The target is a winged helix-turn-helix domain-containing protein.

Target sequence: MDESPLPIITDTTGLSTGYRILWRLKYLGLSIFGPAERRVVLSPRERAKWDRAMKVKAAHEAAGTQPDEQTLYTVSRMEPRRRPN

Starting minibinder sequence: SLKRARQIAALAELLSEYLKEVPEYREHARRQDVGIFETIKLYVHDQVRKRNGGRLTDAGIAEFAAELIMKALRRLKRRDGAAHRRFIDDLAAD

Co-folded model of the target and the binder:
């Protein structure tokens, strides 16, 4: 698994202003008050970045438009992978 | 990074101004002998544990911190609407 930090995506399609503010507050809260010394991979902040990208991707799907490359990359980095049986 | 440290310091000052008005925080702070940032962090952790059956979870921290910041921002809006708008605009720009 690629272990570099996920970007905070710039595409805000489908994200309300209220959601964007709340997302930032939660992200800052984790930065200040979260437990120290966590691995970057699987950290709550990395999951928050992934969750936000998933929401933007879903908005593009609903609109019939294409997400940007950064959003698709971010989604793919944390998506659970399951082998078909 | 220096930008992130400045954002954290600004947020901690915002929270401190609000928390001075919160009786539970004042009682907590009286018992502490550490700096203001550590005092607020310990308070947040204690409140999360209290809400979550003694457990300190990342989701609990994120939720409580966001609630606390929102309360501090409501206080700021009542006292200084221009400063409140600037803070909100800065958050939305990131």
């Amino acid at each position: 698994m690629d272990e570099s930090p996920l970007p905070i995506i710039t595409d805000t399609t489908g994200l309300s202003t209220g959601y964007r503010i709340l997302w930032r507050l939660k992200y800052l809260g984790l930065s200040i008050f979260g437990p120290a010394e966590r691995r970057v991979v699987l950290s709550p902040r990395e999951r928050a970045k992934w969750d936000r990208a998933m929401k933007v991707k879903a908005a593009h799907e609903a609109a019939g438009t294409q997400p940007d490359e950064q959003t698709l990359y971010t989604v793919s980095r944390m998506e659970p992978r399951r082998r078909p049986n | 990074s220096l930008k992130r440290a400045r954002q954290i310091a600004a947020l901690a000052e915002l929270l401190s101004e609000y928390l001075k008005e919160v009786p539970e925080y004042r009682e907590h702070a009286r018992r502490q002998d550490v700096g203001i940032f550590e005092t607020i962090k310990l308070y947040v952790h204690d409140q999360v544990r209290k809400r979550n059956g003694g457990r300190l979870t990342d989701a609990g921290i994120a939720e409580f911190a966001a609630e606390l910041i929102m309360k501090a921002l409501r206080r700021l809006k009542r006292r200084d609407g221009a400063a409140h708008r600037r803070f909100i605009d800065d958050l939305a720009a990131d």

All structures and binding changes here come from a computational model assessing predicted interfaces, not from measurements.

## Mutant 1: K41F/D58E/A92D

The starting sequence is the first working design. Its Lys41 rests on target Phe33, Asp58 touches target Pro35 and Pro44 and pairs with Arg38, and Ala92 makes a backbone hydrogen bond to target Arg20. What does replacing them do?

Prediction: Computed binding holds about level, and the working design stays. Binder Phe41 and Glu58 keep the old partners, while Asp92 loses the hydrogen bond and only grazes target Arg24. The preserved contacts may explain the tie.

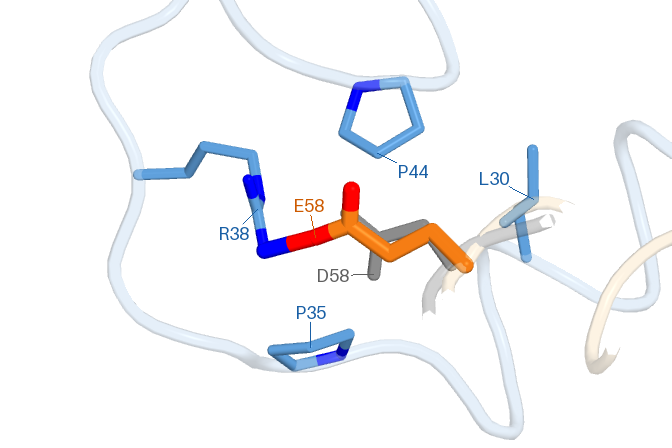
D58E, with the old side chain gray, the new one orange, and target Leu30, Pro35, Arg38 and Pro44 blue. Throughout, dashed lines are the polar contacts of just the one model drawn; some don't hold up in repeat predictions, and the text doesn't count them.

## Mutant 2: I8G/K41L/D94E

Binder Ile8 lies against target Ile32, Lys41 against target Phe33, and Asp94 touches and hydrogen-bonds to target Arg24. How do glycine, leucine and glutamate compare?

Prediction: The mutant comes out far behind and is dropped. It cannot be placed reliably on the target, so there are no contacts to interpret. Glycine removes a hydrophobic side chain and may loosen helix 1, but its effect is not isolated.

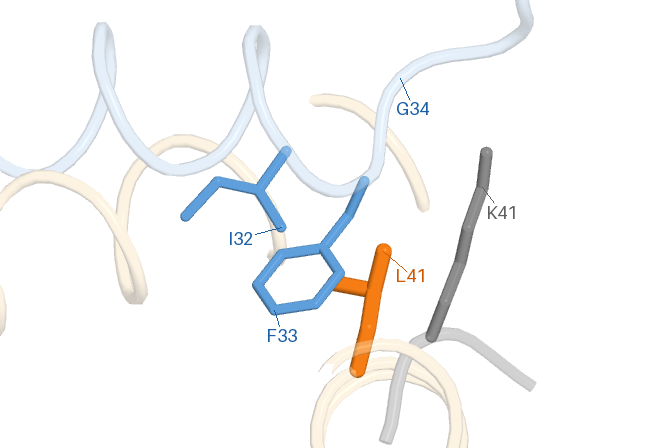
K41L laid onto the earlier design's pose, beside target Ile32, Phe33 and Gly34.

## Mutant 3: A65Y

Ala65, on binder helix 4, sits against target Gly29 and Phe33. What happens with tyrosine here?

Prediction: The replacement is expected to hurt, so alanine stays. Tyr65 touches target Phe33 and hydrogen-bonds to its backbone, but the binder shifts. Despite some new contacts, binder Val44 and Ile61 lose target Phe33, and Leu11 loses target Ile32. The ring probably needs more room than this site offers.

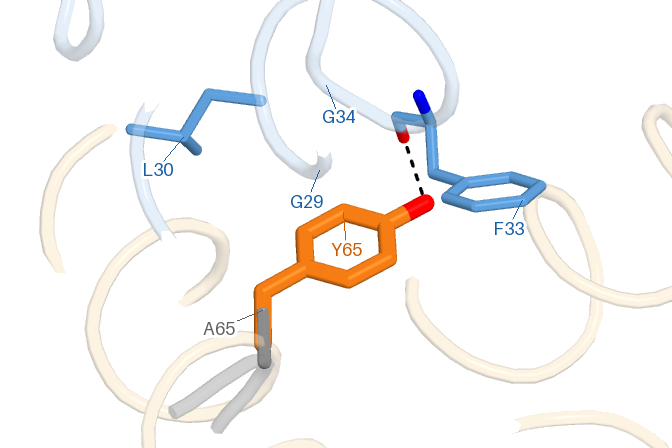
A65Y with the old binder laid onto the new pose, near target Gly29, Leu30, Phe33 and Gly34.

## Mutant 4: D58A

On binder helix 4, Asp58 contacts target Pro35 and Pro44 and forms a salt bridge with target Arg38. How does alanine fare?

Prediction: Computed binding goes up, and D58A enters the working design. Ala58 retains only target Pro44, while binder Ile61 gains target Gly34. Stripping water from a carboxylate beside the prolines may cost more than the salt bridge returns.

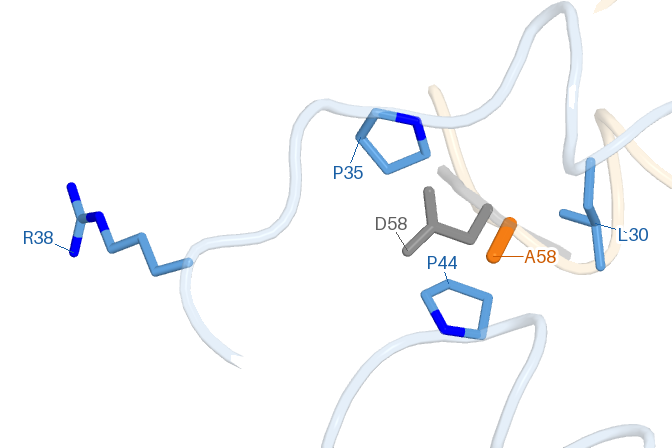
D58A among target Leu30, Pro35, Arg38 and Pro44.

## Mutant 5: I61L/A62E/F87Y

Binder Ile61 touches target Phe33 and Gly34, Ala62 touches target Lys26 and Leu30, and Phe87 on helix 5 has no lasting partner. What follows from changing all three?

Prediction: This mutant underperforms in silico and is set aside. In a shifted pose, Leu61 meets target Pro35 and Tyr87 meets target Leu25, while binder Ala65 and Ala66 lose packing. Glu62 lands near target Asp51, so charge repulsion may contribute.

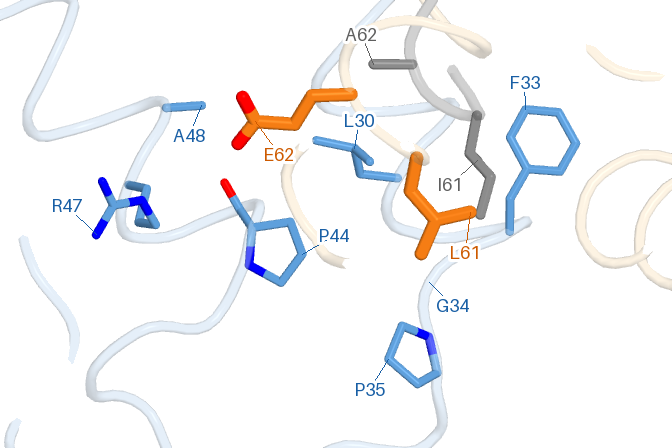
I61L/A62E with surrounding target residues, including Leu30, Phe33, Gly34 and Pro35.

## Mutant 6: E63D

Glu63, on binder helix 4, only brushes target Lys26. Does a shorter acid make a difference?

Prediction: The predicted effect is neutral, and the replacement is not adopted here. Asp63 forms a salt bridge with target Lys26, but competition from water may leave that pair worth little.

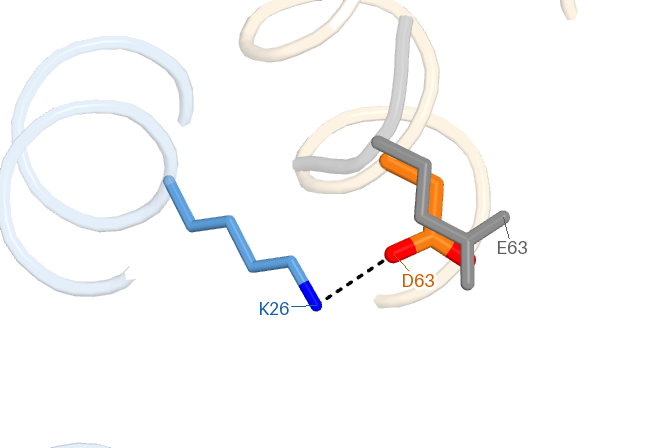
E63D beside target Lys26.

## Mutant 7: H45F/A58V/D94Q

His45, on binder helix 3, hydrogen-bonds to the backbone of target Phe33. Binder Ala58 touches target Pro44, and Asp94 makes a backbone hydrogen bond to target Arg24. Which way does this combination go?

Prediction: Computed binding goes down, leaving the working design unchanged. Val58 and Gln94 keep those partners, but binder Ile61 loses target Gly34. The Phe45 side chain cannot make histidine's hydrogen bond, a plausible but unproven cause.

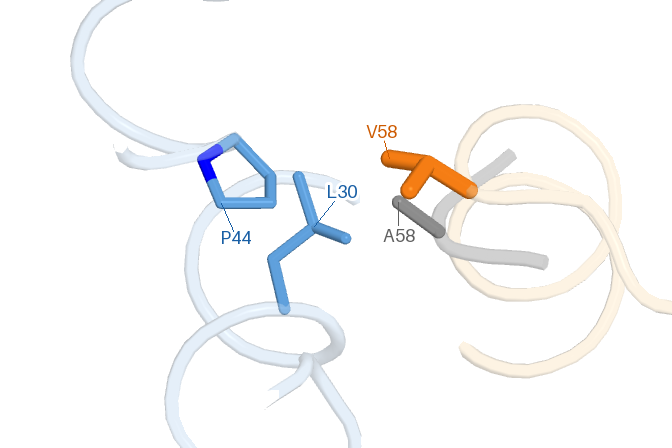
A58V next to target Leu30 and Pro44.

## Mutant 8: L11E/I61V/D94F

Leu11, on binder helix 1, covers target Leu28 and Ile32. Binder Ile61 meets target Phe33 and Gly34, and Asp94 bonds to target Arg24. How does the mutant compare?

Prediction: The predicted effect is strongly negative, and nothing is kept. Glu11 loses target Ile32, Val61 loses target Gly34, and binder Ala66 loses its packing, although Phe94 reaches target Ile8, Arg24 and Arg52. Placing a charge against a hydrophobic patch is one likely penalty.

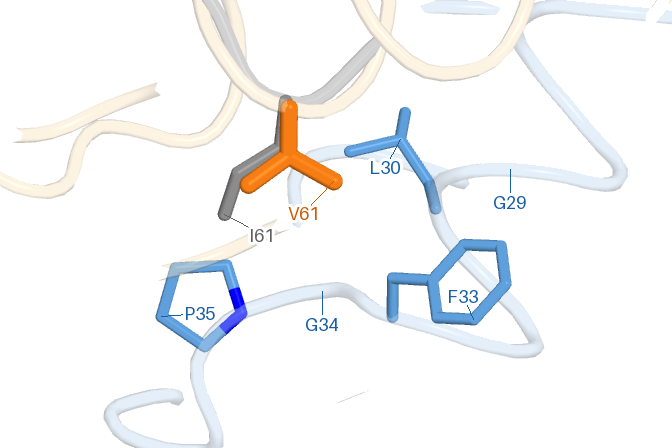
I61V near target Gly29, Leu30, Phe33, Gly34 and Pro35.

## Mutant 9: K41M/A62W/M70L

Binder Lys41 contacts target Phe33, Ala62 contacts target Lys26 and Leu30, and Met70 contacts target Leu25. What do these hydrophobic replacements bring?

Prediction: Computed binding drops sharply, so the working design stands. Met41 keeps its partner, but the pose moves, Trp62 lies on target Leu25 and Lys26, and Leu70 has no stable contact. Binder Ala65 also leaves target Gly29, suggesting that tryptophan's bulk displaces helix 4.

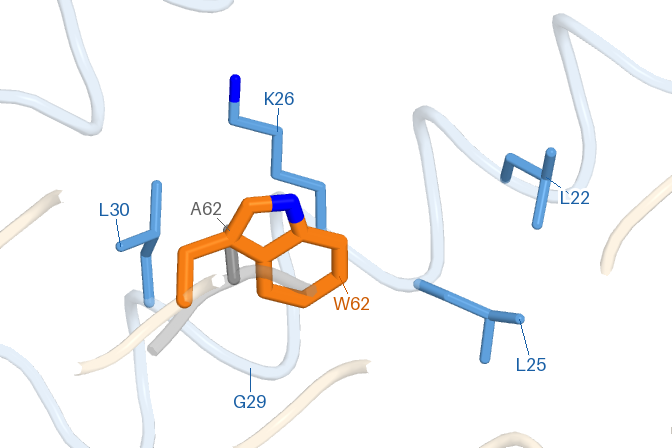
A62W with target Leu22, Leu25, Lys26, Gly29 and Leu30.

## Mutant 10: I40M/A62Y/I69F

Binder Ile40 leans on target Phe33, Ala62 on target Lys26 and Leu30, and Ile69 on target Leu25. What comes of methionine and two aromatic rings?

Prediction: They are expected to hurt badly and are discarded. Tyr62 keeps alanine's partners and Phe69 adds target Gly29, but Met40 hardly reaches target Phe33. Binder Ala66 and Met70 lose target Leu25, perhaps because the rings crowd out neighboring packing.

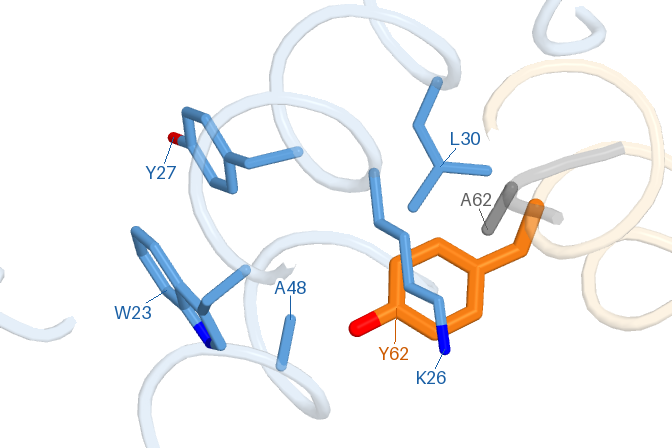
A62Y amid target Trp23, Lys26, Tyr27, Leu30 and Ala48.

## Mutant 11: L11V/E63D/I88M

Binder Leu11 touches target Leu28 and Ile32, Glu63 grazes target Lys26, and Ile88 on helix 5 makes no consistent contact. What is the joint effect of replacing them?

Prediction: The mutant outperforms in silico and becomes the working design. Val11 keeps only target Ile32, Asp63 pairs with target Lys26, and Met88 reaches target Ile21. Since E63D alone is neutral, the gain probably involves the other replacements, possibly through methionine's new hydrophobic contact.

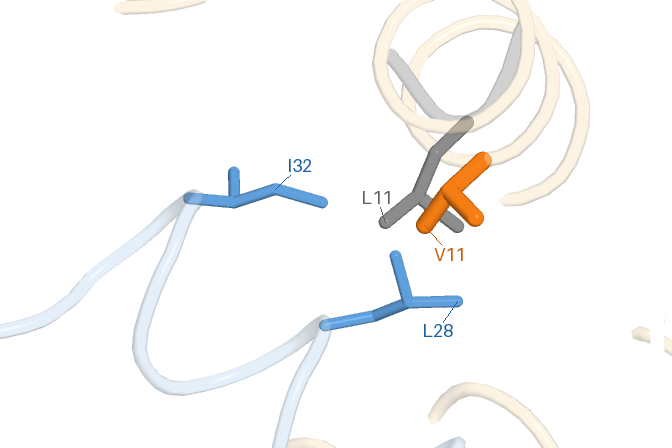
L11V beside target Leu28 and Ile32.

## Mutant 12: R4T/Q7L/A10I

On binder helix 1, Arg4 hydrogen-bonds to target Tyr27 and lies near the like-charged target Arg45. Binder Gln7 skims target Leu28, and Ala10 has no regular partner. How does this helix respond?

Prediction: Computed binding is essentially unchanged, and the working design stays. Leu7 settles on target Leu28, Thr4 makes only glancing contacts, and Ile10 remains unengaged. Binder Asp94 gains a salt bridge with target Arg20. Gains and losses may cancel.

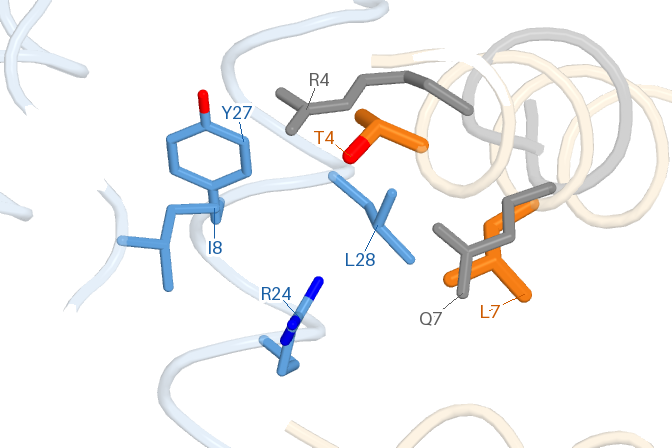
R4T/Q7L with target Ile8, Arg24, Tyr27 and Leu28.

## Mutant 13: R4T/I69T/A92L

Binder Arg4 bonds to target Tyr27 near target Arg45, Ile69 touches target Leu25, and Ala92 has a backbone hydrogen bond to target Arg20. What does this set do?

Prediction: It comes out ahead in the prediction, and all three replacements are carried forward. Thr4 hydrogen-bonds to target Arg24, and Thr69 still touches target Leu25. Leu92 keeps the backbone bond and spreads over target Thr17, Arg20 and Ile21. Less repulsion and broader packing could both contribute, but neither is isolated.

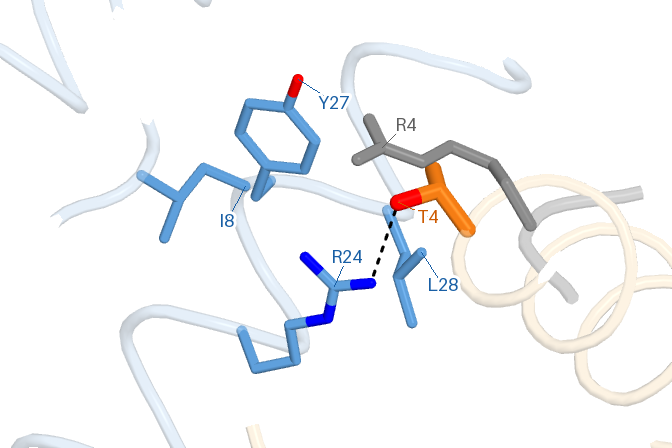
R4T near target Ile8, Arg24, Tyr27 and Leu28.

## Mutant 14: I40Q/M70L/L92A

Binder Ile40 meets target Phe33, Met70 meets target Leu25, and Leu92 covers target Thr17, Arg20 and Ile21. What if alanine returns alongside two other replacements?

Prediction: The result is roughly a tie in silico, so none is adopted. Gln40 only brushes target Phe33, Leu70 keeps target Leu25, and Ala92 retains target Ile21 and the backbone bond. New contacts from binder Leu91 and Asp94 may compensate, leaving the value of Leu92 uncertain.

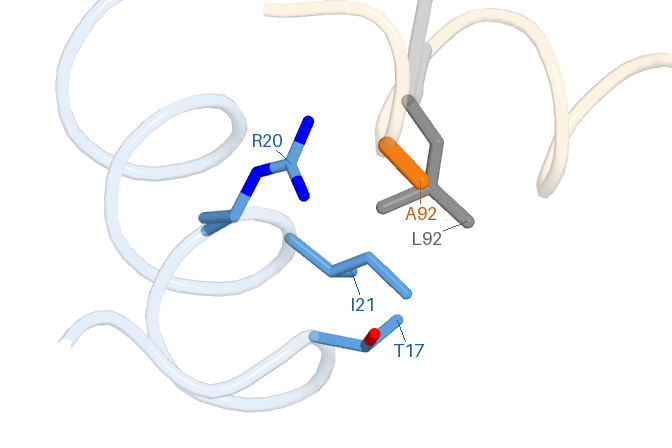
L92A beside target Thr17, Arg20 and Ile21.

## Mutant 15: F37M/K41L/A66H

Binder Phe37 rests on target Ile32, Lys41 on target Phe33, and Ala66 on target Leu25 and Lys26. How do their replacements fare?

Prediction: Computed binding falls steeply, and the mutant is dropped. Met37 and Leu41 make only faint contact, and His66 meets target Leu22 in an altered pose. Binder Ala62 and Asp63 both lose target Lys26. Crowding at position 66 and looser helix 3 packing are plausible causes.

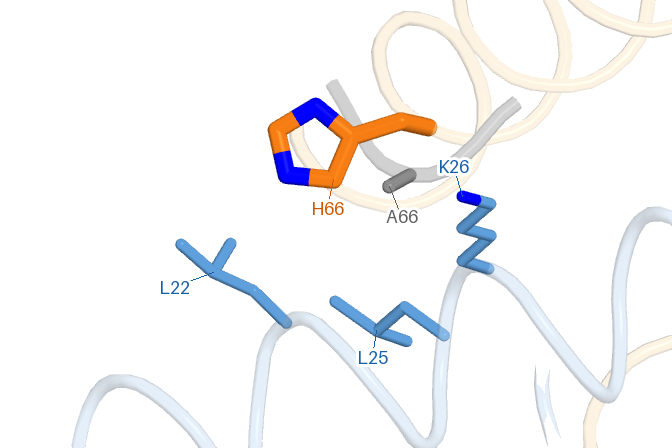
A66H with target Leu22, Leu25 and Lys26.

## Mutant 16: V44W/A62Y/D94Y

Binder Val44 touches target Phe33, Ala62 touches target Lys26 and Leu30, and Asp94 now pairs with target Arg52. What do three aromatic residues do?

Prediction: They underperform by a wide margin in silico and are not kept. Trp44 adds target Gly29, Tyr62 keeps the old partners, and Tyr94 trades the salt bridge for packing and a backbone bond. Binder Ala65 loses target Phe33 and Ala66 loses target Leu25, suggesting that bulk props the surfaces apart.

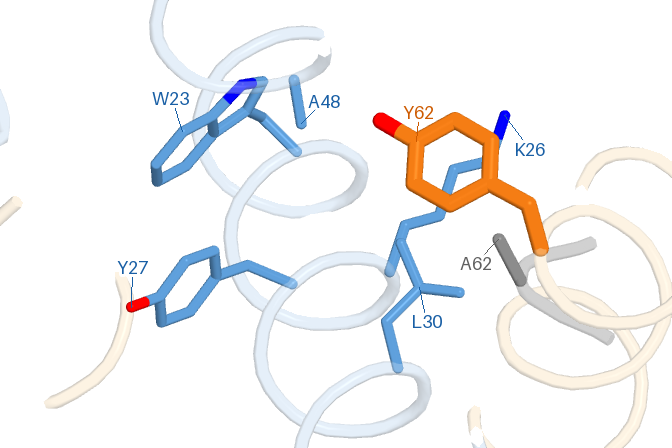
A62Y among target Trp23, Lys26, Tyr27, Leu30 and Ala48.

## Mutant 17: T69I

Thr69, on binder helix 4, contacts target Leu25. Does restoring isoleucine matter?

Prediction: It is expected neither to help nor to hurt, and threonine stays. Ile69 touches the same leucine, so either branched side chain seems adequate. This suggests that the gain in mutant 13 comes from R4T, A92L or both.

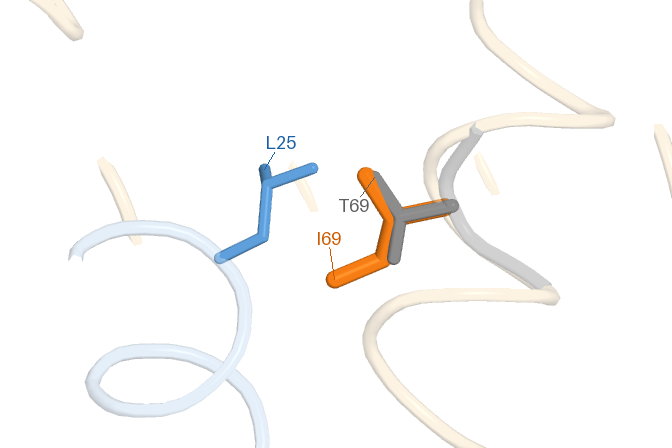
T69I beside target Leu25.

## What the target wants

The best design in the series is mutant 13, which carries R4T/L11V/D58A/E63D/I69T/I88M/A92L and comes out far ahead of the start in predicted binding.

Final sequence: SLKTARQIAAVAELLSEYLKEVPEYREHARRQDVGIFETIKLYVHDQVRKRNGGRLTAAGIADFAAELTMKALRRLKRRDGAAHRRFMDDLLAD

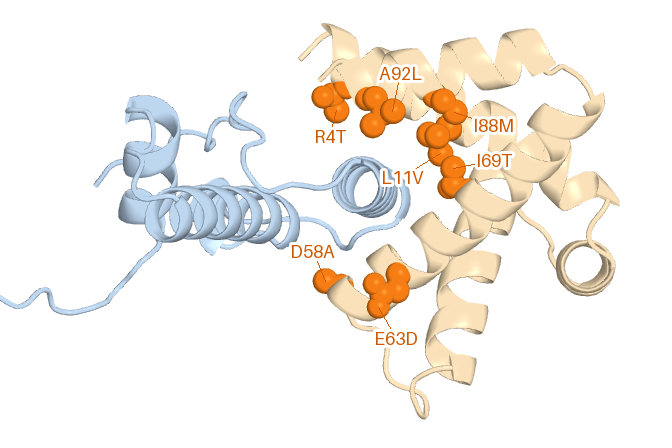
The final complex, with the target pale blue, the binder pale orange, and side chains that differ from the start as orange spheres.

The predictions favor a close, largely hydrophobic fit along the target helix. Binder Leu15, Ile40, Lys41, Val44, Ile61 and Ala65 surround target Phe33, while His45 supplies a hydrogen bond to its backbone. Nonpolar binder Ile8, Val11 and Phe37 cover target Ile32. Binder Ala66, Thr69, Met70 and Leu91 meet target Leu25, with isoleucine serving equally at 69.

On binder helix 4, the predictions favor small side chains. Alanine outperforms aspartate at 58 and tyrosine at 65. Every mutant enlarging Ala62 or Ala66 also falls behind, though always with other replacements present. At the edges, the favored combinations include a neutral, polar Thr4 and hydrophobic Met88 and Leu92 near target Ile21, with their individual shares unresolved.

The modelled results argue against bulk at binder positions 62, 65 and 66 and, less directly, against acids at 11 or 62, glycine at 8 and loss of the His45 hydrogen bond. An added salt bridge alone need not raise computed binding, so preserving the close fit appears to matter more.